User: The target is a DUF4913 domain-containing protein from Actinomycetes, possibly just one domain of it.

Target sequence: MTEDEDITPASFRQSDTDRTRRDLQAQVNTLTDVVSSLSTRLNALDNRLEVLENTEDNDPVEDQPAPWVLYTPPAAAEDRHHRDDEQSPLWTVENFVAWHNVTYVGLPGGSSRPIPPCWRHHPGLALEIATLAYTWRRANIGATANVRDAQYWHHQWRPGFAARLTDWVHSHCLDGRHRDSGAPARTDRFSTDTDTIPTGDNEAQQHNV

Starting minibinder, 64 residues: SRTIREIYASLGRPGKLRYLQAMLAEIRSRKIEMRDGGKPQDIVDEYQELHDGIQRAIDVHLAL

In silico complex, binder last:
Amino acid sequence: MTEDEDITPASFRQSDTDRTRRDLQAQVNTLTDVVSSLSTRLNALDNRLEVLENTEDNDPVEDQPAPWVLYTPPAAAEDRHHRDDEQSPLWTVENFVAWHNVTYVGLPGGSSRPIPPCWRHHPGLALEIATLAYTWRRANIGATANVRDAQYWHHQWRPGFAARLTDWVHSHCLDGRHRDSGAPARTDRFSTDTDTIPTGDNEAQQHNV
Amino acid sequence: SRTIREIYASLGRPGKLRYLQAMLAEIRSRKIEMRDGGKPQDIVDEYQELHDGIQRAIDVHLAL
């Protein structure tokens, strides 16, 4: 006798669905709390570091953000004397991408767009991003900082880059679901053959509602 | 006056993933910079803890 299979009432299935939804919402809420807490700790740690750097380093211009740089700038291989073997121009560009994606992203439906996680799989885009990152640094960091260059970067280069982003990547790339397009992916000259190049993966597609 | 909680909560699932991935990359970059720059070990360790926390958040997000 298959009573459970034959006599599954709608109210029983509804109750299981409701329980699953409550469990998922609780997990989303918990995750949101964790992210908020970690972000707060990161900001506090960044503030502690700013105080330490101002106390230890009296060089007034080297690697100093210009006065109009209101938020902590992305770290770069070029910022300080250090072991160059562990940090490269690619590391500088990766940091810029992360910083860009929390800084220059507007409201949903606006013209600003995040750089997709698969950007390293699109050689033309990667070259544009690298140029965007280093021109930002020239305009905003250290002795070369110049507010006219920063204004030009904001007014011309960043918006132009954002407008061309859909010329480089499939729309699924913008959702974190990489699709090959245009030129074949290539390993940049700073990576080893064993490095994994991020794509953003299919999980974003499966959970997007 | 929007809080980090409100901003993150307002993002769709792809936006939440991008936010977490951006945080992870920034934290990794800061950790390496601090370690190579000879900063106190407790600061380096705190960046590592934050990195691991965000990585777990990404793992949870992908499992939902």
């Amino acid at each position: 006798m298959t009573e459970d299979e034959d006599i599954t009432p709608a109210s029983f299935r509804q109750s299981d669905t409701d329980r699953t939804r409550r469990d998922l919402q609780a997990q989303v809420n918990t995750l949101t709390d964790v992210v908020s807490s970690l972000s707060t700790r990161l900001n506090a740690l960044d503030n502690r570091l700013e105080v330490l750097e101002n106390t230890e380093d009296n060089d007034p211009v080297e690697d100093q953000p210009a006065p109009w740089v209101l938020y902590t700038p992305p770290a770069a291989a070029e910022d300080r004397h250090h072991r160059d073997d562990e940090q490269s121009p690619l590391w500088t560009v990766e940091n810029f991408v992360a910083w860009h994606n929390v800084t220059y992203v507007g409201l949903p439906g606006g013209s600003s767009r995040p750089i997709p996680p698969c950007w390293r799989h699109h050689p033309g885009l990667a070259l544009e991003i690298a140029t965007l990152a280093y021109t930002w640094r020239r305009a905003n960091i250290g002795a070369t900082a110049n507010v006219r260059d920063a204004q030009y970067w904001h007014h011309q280069w960043r918006p132009g880059f954002a407008a061309r982003l859909t010329d480089w990547v499939h729309s699924h790339c913008l959702d974190g679901r990489h699709r090959d397009s245009g030129a074949p992916a290539r390993t940049d000259r700073f990576s080893t053959d064993t490095d994994t190049i991020p794509t953003g993966d299919n999980e974003a597609q499966q959970h997007n509602v | 006056s929007r809080t980090i909680r409100e901003i993150y909560a307002s993002l769709g699932r792809p936006g939440k993933l991008r936010y977490l991935q951006a945080m992870l990359a920034e934290i990794r970059s800061r950790k390496i910079e601090m370690r190579d720059g000879g900063k106190p070990q407790d600061i380096v360790d705190e960046y590592q803890e934050l990195h691991d926390g965000i990585q777990r958040a990404i793992d949870v997000h992908l499992a939902l």

Where does the binder sit?

Advisor: It lies along a target helix, where the nonpolar L31, V35, L38, L42, L45 and L49 form a stripe bordered by charged residues such as D33, R41, D46 and R48. All structures and outcomes here are computed predictions rather than measurements. Each variant is compared with the baseline, meaning the best design so far.

User: Binder E26, in helix 2, has no steady target contact. Is E26D predicted to improve on the starting design?

Advisor: No, it is roughly equal, so the baseline stays. The binder shifts, and D26 only grazes target L42. Shortening the side chain while keeping its negative charge apparently adds nothing useful.

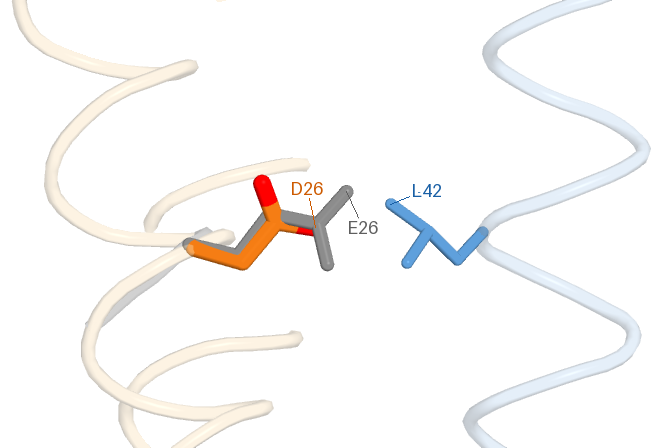
E26D is shown near target L42, with the old side chain gray, the new one orange and target residues blue. In every panel, a dashed line is a polar contact in that particular model; the text follows the consensus of the predictions, so the two can differ.

User: Binder R13, also in helix 2, has no lasting contact either. Does R13Y gain or lose affinity?

Advisor: Neither, in the prediction, and R13 stays. The pose moves, but the tyrosine finds no steady partner, which suggests that this position lies outside the interface.

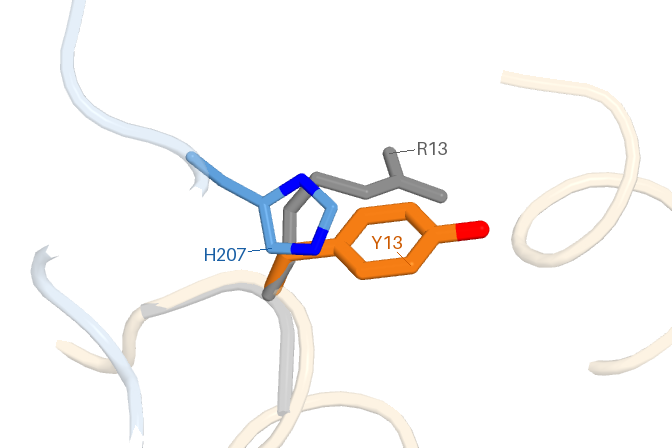
R13Y is shown with target H207.

User: In helix 3, binder I54 rests against target L38. Does I54F improve binding, or is it a liability?

Advisor: It greatly improves predicted binding and becomes the baseline. F54 still meets L38, while binder Y19 gains a hydrogen bond to target S39 and binder M23 loses contact with that serine. The larger ring may fill the space beside the nonpolar stripe better and help seat its neighbours.

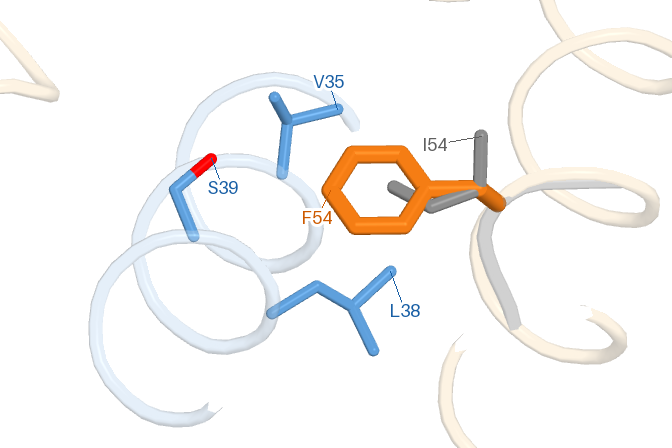
I54F is shown with target V35, L38 and S39.

User: Binder E46 lies against target L45 and forms a salt bridge with target R48. Is the E46F variant a stronger binder than the baseline?

Advisor: No, it is predicted to be far weaker and is dropped. It has no reliable placement on the target, so its contacts cannot be read. Possibly a rigid, bulky ring fits poorly at this charged edge of the site.

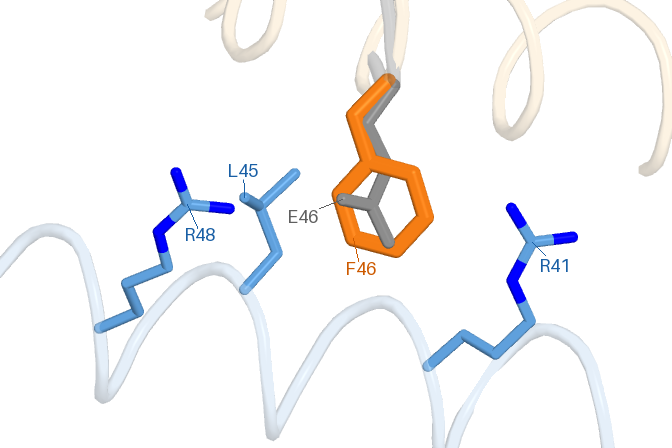
E46F is overlaid on the earlier design's pose, with target R41, L45 and R48.

User: Binder E49 makes a salt bridge with target R41. Is E49W expected to be an improvement?

Advisor: No, it is about level and is not kept. W49 lies against target L38 and R41, and binder I43 gains contact with target L45, but binder E46 loses its bridge to target R48. The added packing may just offset the lost charge pairing.

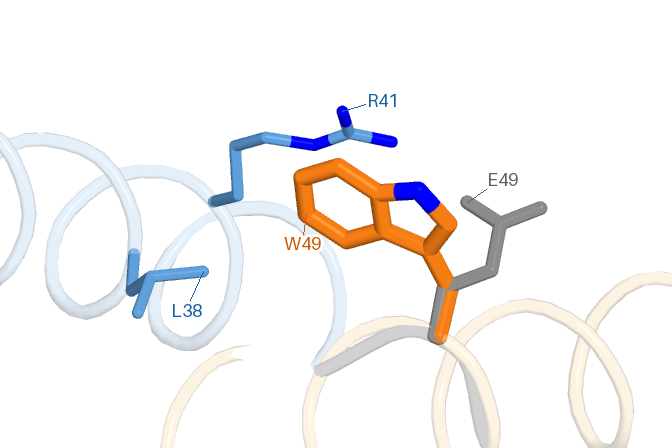
E49W is shown with target L38 and R41.

User: Binder V60, late in helix 3, touches target L31. Does V60F lose or gain affinity?

Advisor: Neither gain nor loss is predicted, so V60 remains. F60 reaches target Q27 as well as L31. Binder K39 and I43 pick up target L49 and L45 respectively, while binder Y47 loses target L49. The rearranged packing seems to offer no net advantage.

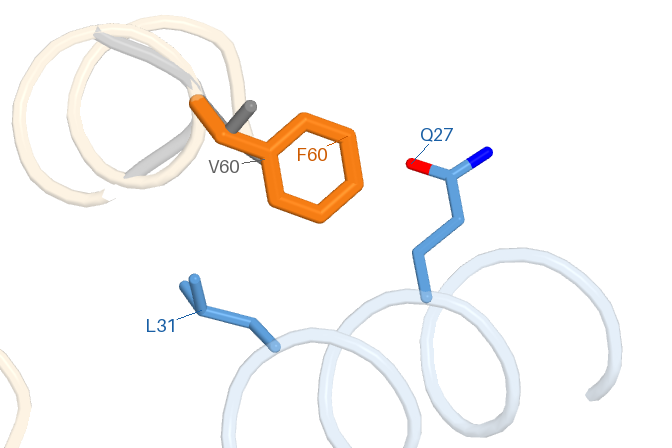
V60F is shown with target Q27 and L31.

User: E49D shortens the binder side chain that pairs with target R41. Does it help binding or hurt it?

Advisor: It is neutral as modelled, and the baseline holds. D49 keeps the salt bridge, and binder I43 gains contact with target L45. Together with the tryptophan result, this suggests a tolerant position.

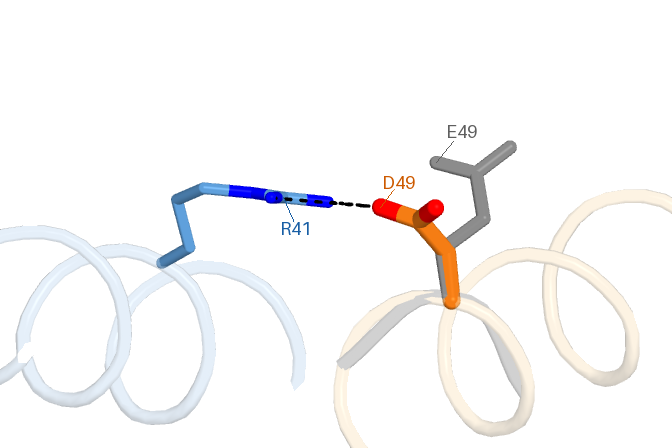
E49D is shown with target R41.

User: In helix 2, binder E33 has no steady partner, while binder M34 touches target L49. Is a variant with both E33R and M34A stronger?

Advisor: Yes, it is predicted to be stronger, and both substitutions join I54F in the baseline. In a shifted pose, R33 hydrogen-bonds to the backbone of target P73 and rests on target A75, while A34 has no stable contact. Binder R18 meets target P114, binder K39 meets target L49 and E53, and binder E46 loses its bridge to target R48. The charge reversal, the smaller side chain or both could be responsible, since neither is tested alone.

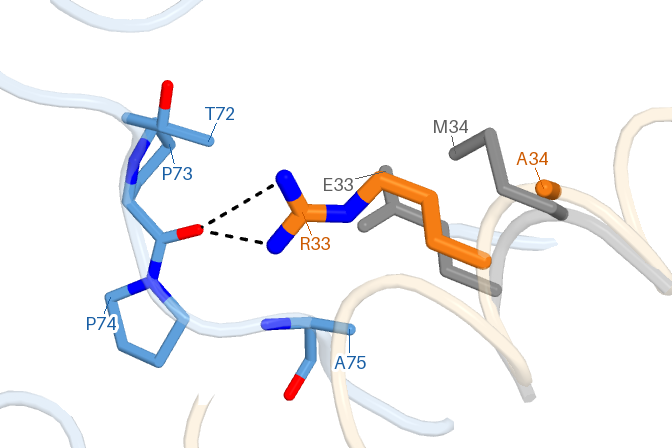
E33R and M34A are shown with target T72, P73, P74 and A75.

User: In this baseline, binder E26 only brushes target A98 and W99. Is E26R predicted to be an improvement?

Advisor: Yes, an improvement, and it is carried forward. R26 lies on target L42, hydrogen-bonds to target N43 and forms a salt bridge with target D46. Arginine probably suits this spot because its long stem covers the leucine while its positive tip reaches an acid that glutamate or aspartate would repel.

The pose shifts again. Binder R33 leaves target A75 for a salt bridge with target E53, and binder A34 and K39 gain target L49 and L52 respectively. Binder R18 loses target P114, and binder L50 loses target L38.

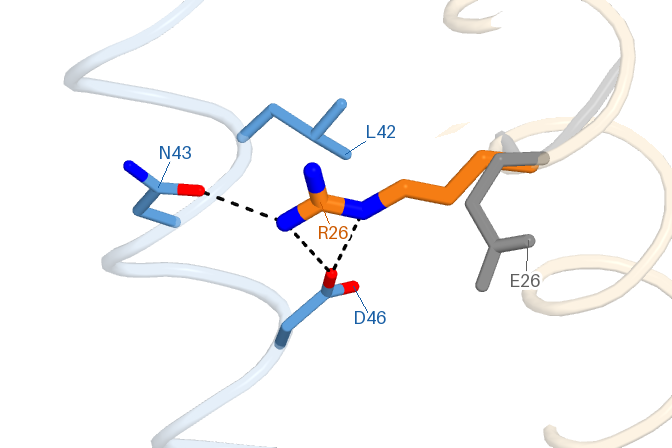
E26R is shown with target L42, N43 and D46.

User: Binder R13 still lacks a partner, and binder D42 pairs with target R48. Does combining R13Y and D42E gain or lose affinity?

Advisor: Computed affinity is about the same, and neither substitution is kept. Neither new residue holds a steady target contact, so the salt bridge from binder position 42 looks dispensable.

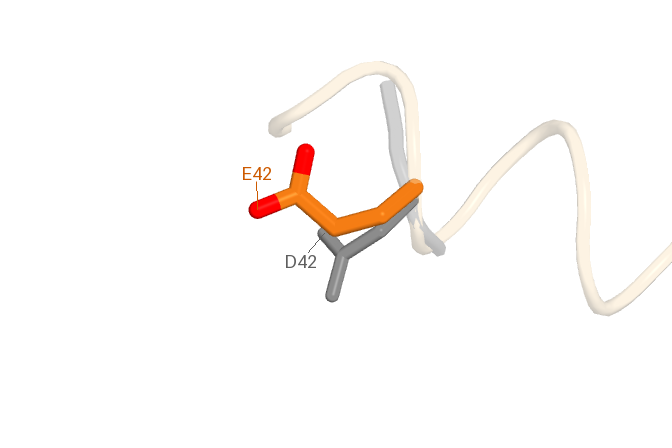
The D42E substitution is shown in close-up.

User: Binder Y8, in helix 1, sits against target T32 and V35, and binder D42 bridges to target R48. Does Y8A with D42N improve binding, or is it a liability?

Advisor: The pair is a predicted liability and is dropped. A8 scarcely reaches target T32, and binder N42 only skims target R48. As the pose shifts, binder R5 loses its packing against target T32 and S36, and binder E46 loses its bridge to target R41. Removing the tyrosine ring plausibly loosens helix 1, but this variant cannot separate the effects of the two substitutions.

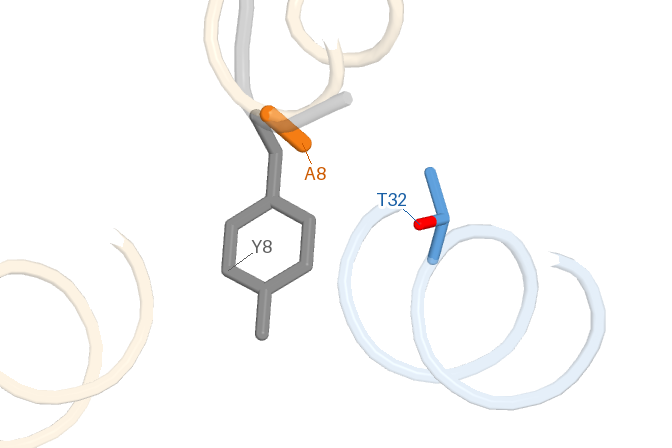
Y8A is shown with target T32.

User: Binder E46 now bridges to target R41 and R48 and touches target L45. Is the E46L variant stronger than the baseline?

Advisor: No, it is predicted to be equivalent, so E46 stays. Leucine keeps the L45 contact without the salt bridges, and binder P40 loses target L52. This suggests that phenylalanine's problem is its size or shape more than the missing charge, although the baselines differ.

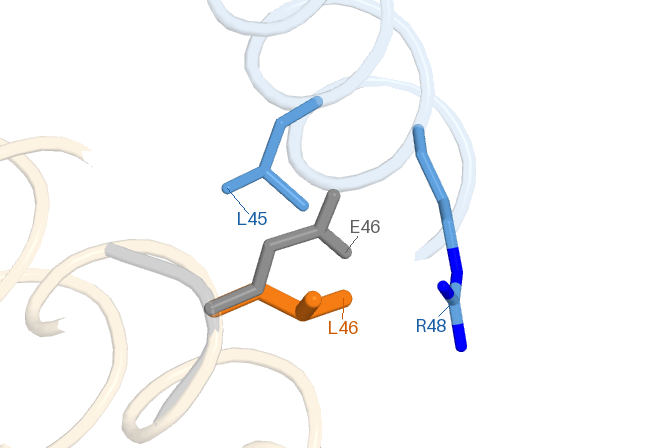
E46L is shown with target L45 and R48.

User: Binder R13 remains without a steady contact. Is R13Y alone expected to improve on this baseline?

Advisor: No, it is again roughly equal and is left out. Y13 does not engage the target. Binder L64 loses contact with target V28, a change that the contacts at position 13 do not explain.

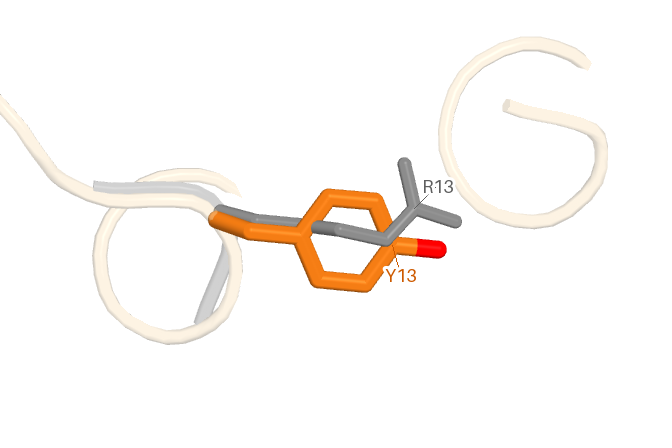
The R13Y substitution is shown in close-up.

User: Binder L50 nestles against target R41 and L42. Does L50I lose or gain affinity?

Advisor: Neither, as computed, and L50 is retained. Isoleucine touches the same residues, though binder P40 slips off target L52. A nonpolar side chain of the same size seems to serve despite its different branching.

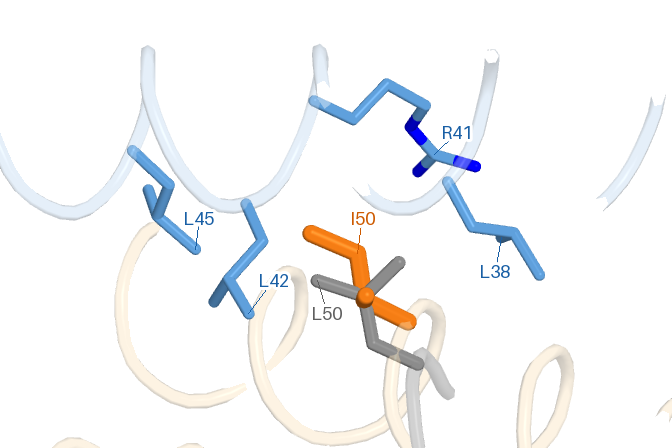
L50I is shown with target L38, R41, L42 and L45.

User: The binder's terminal L64 contacts target Q27 and V28. Does L64Q help or hurt when combined with L50I, beside target R41 and L42?

Advisor: The combination is predicted to be neutral, leaving the baseline unchanged. I50 preserves its packing, while Q64 only brushes target Q27, V28 and L31. The terminal leucine therefore appears to contribute little.

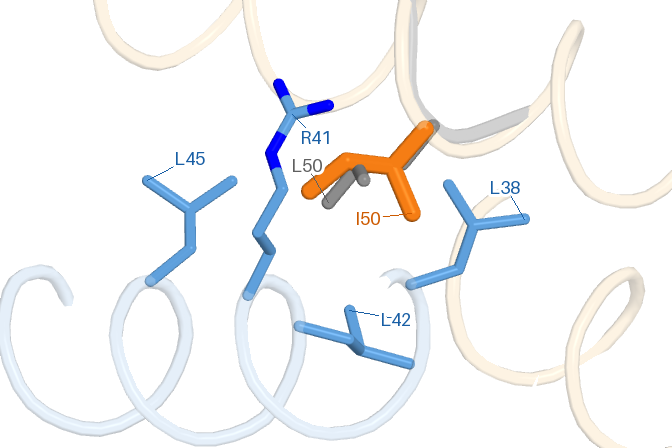
L50I is shown in this paired variant with target L38, R41, L42 and L45.

User: D42K reverses the charge of the binder residue paired with target R48. Is that variant a stronger binder?

Advisor: No, its modelled binding is equivalent, and D42 stays. K42 places a positive charge near target R48, binder P40 loses target L52, and binder E46 loses its bridge to target R41. The contacts do not explain why this costs so little, though a flexible lysine might turn toward solvent.

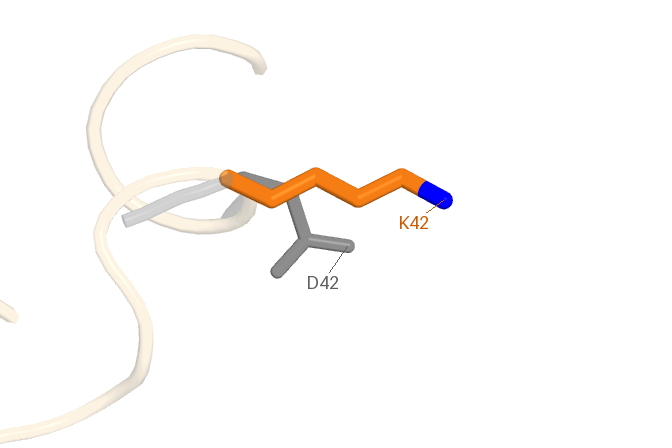
The D42K substitution is shown in close-up.

User: Which design is best overall?

Advisor: The variant carrying E26R, E33R, M34A and I54F ranks far above the start, and its interface is predicted with confidence.

Its sequence: SRTIREIYASLGRPGKLRYLQAMLARIRSRKIRARDGGKPQDIVDEYQELHDGFQRAIDVHLAL

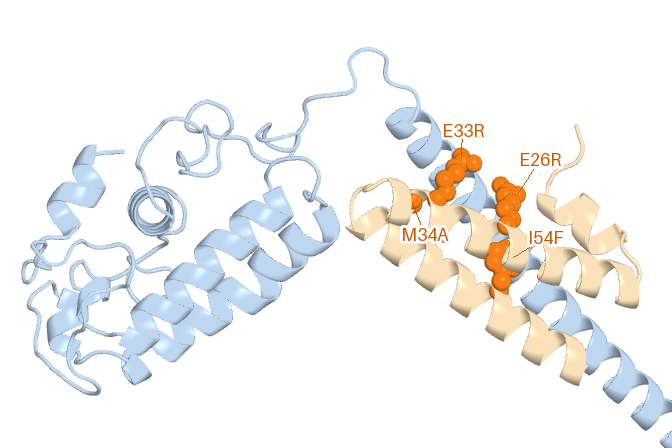
The final complex is shown with the target pale blue, the binder pale orange and side chains that differ from the start as orange spheres.

User: What does this target want from a binder?

Advisor: The predictions favor nonpolar cover along the target's helical stripe. The clearest gain comes from an aromatic ring at binder position 54, against target L38 and S39. Binder Y8, Y19 and L20 cover target V35, while binder I27, I43, Y47 and L50 together cover target L42, L45, L49 and L52.

They also favor long, positive side chains facing the target's acids: binder R26 and R30 at target D46, and binder R33 at target E53. Of these, only R26 is tested alone, and the support for R33 comes together with a small alanine at binder position 34.

At binder position 46, glutamate or leucine serves against target L45. Binder positions 13, 42, 49, 50, 60 and 64 accept some substitutions without a predicted gain, and individual salt bridges to target R41 and R48 look optional. The predictions favor avoiding phenylalanine at binder position 46, an acid at position 26, and the combination of Y8A with D42N.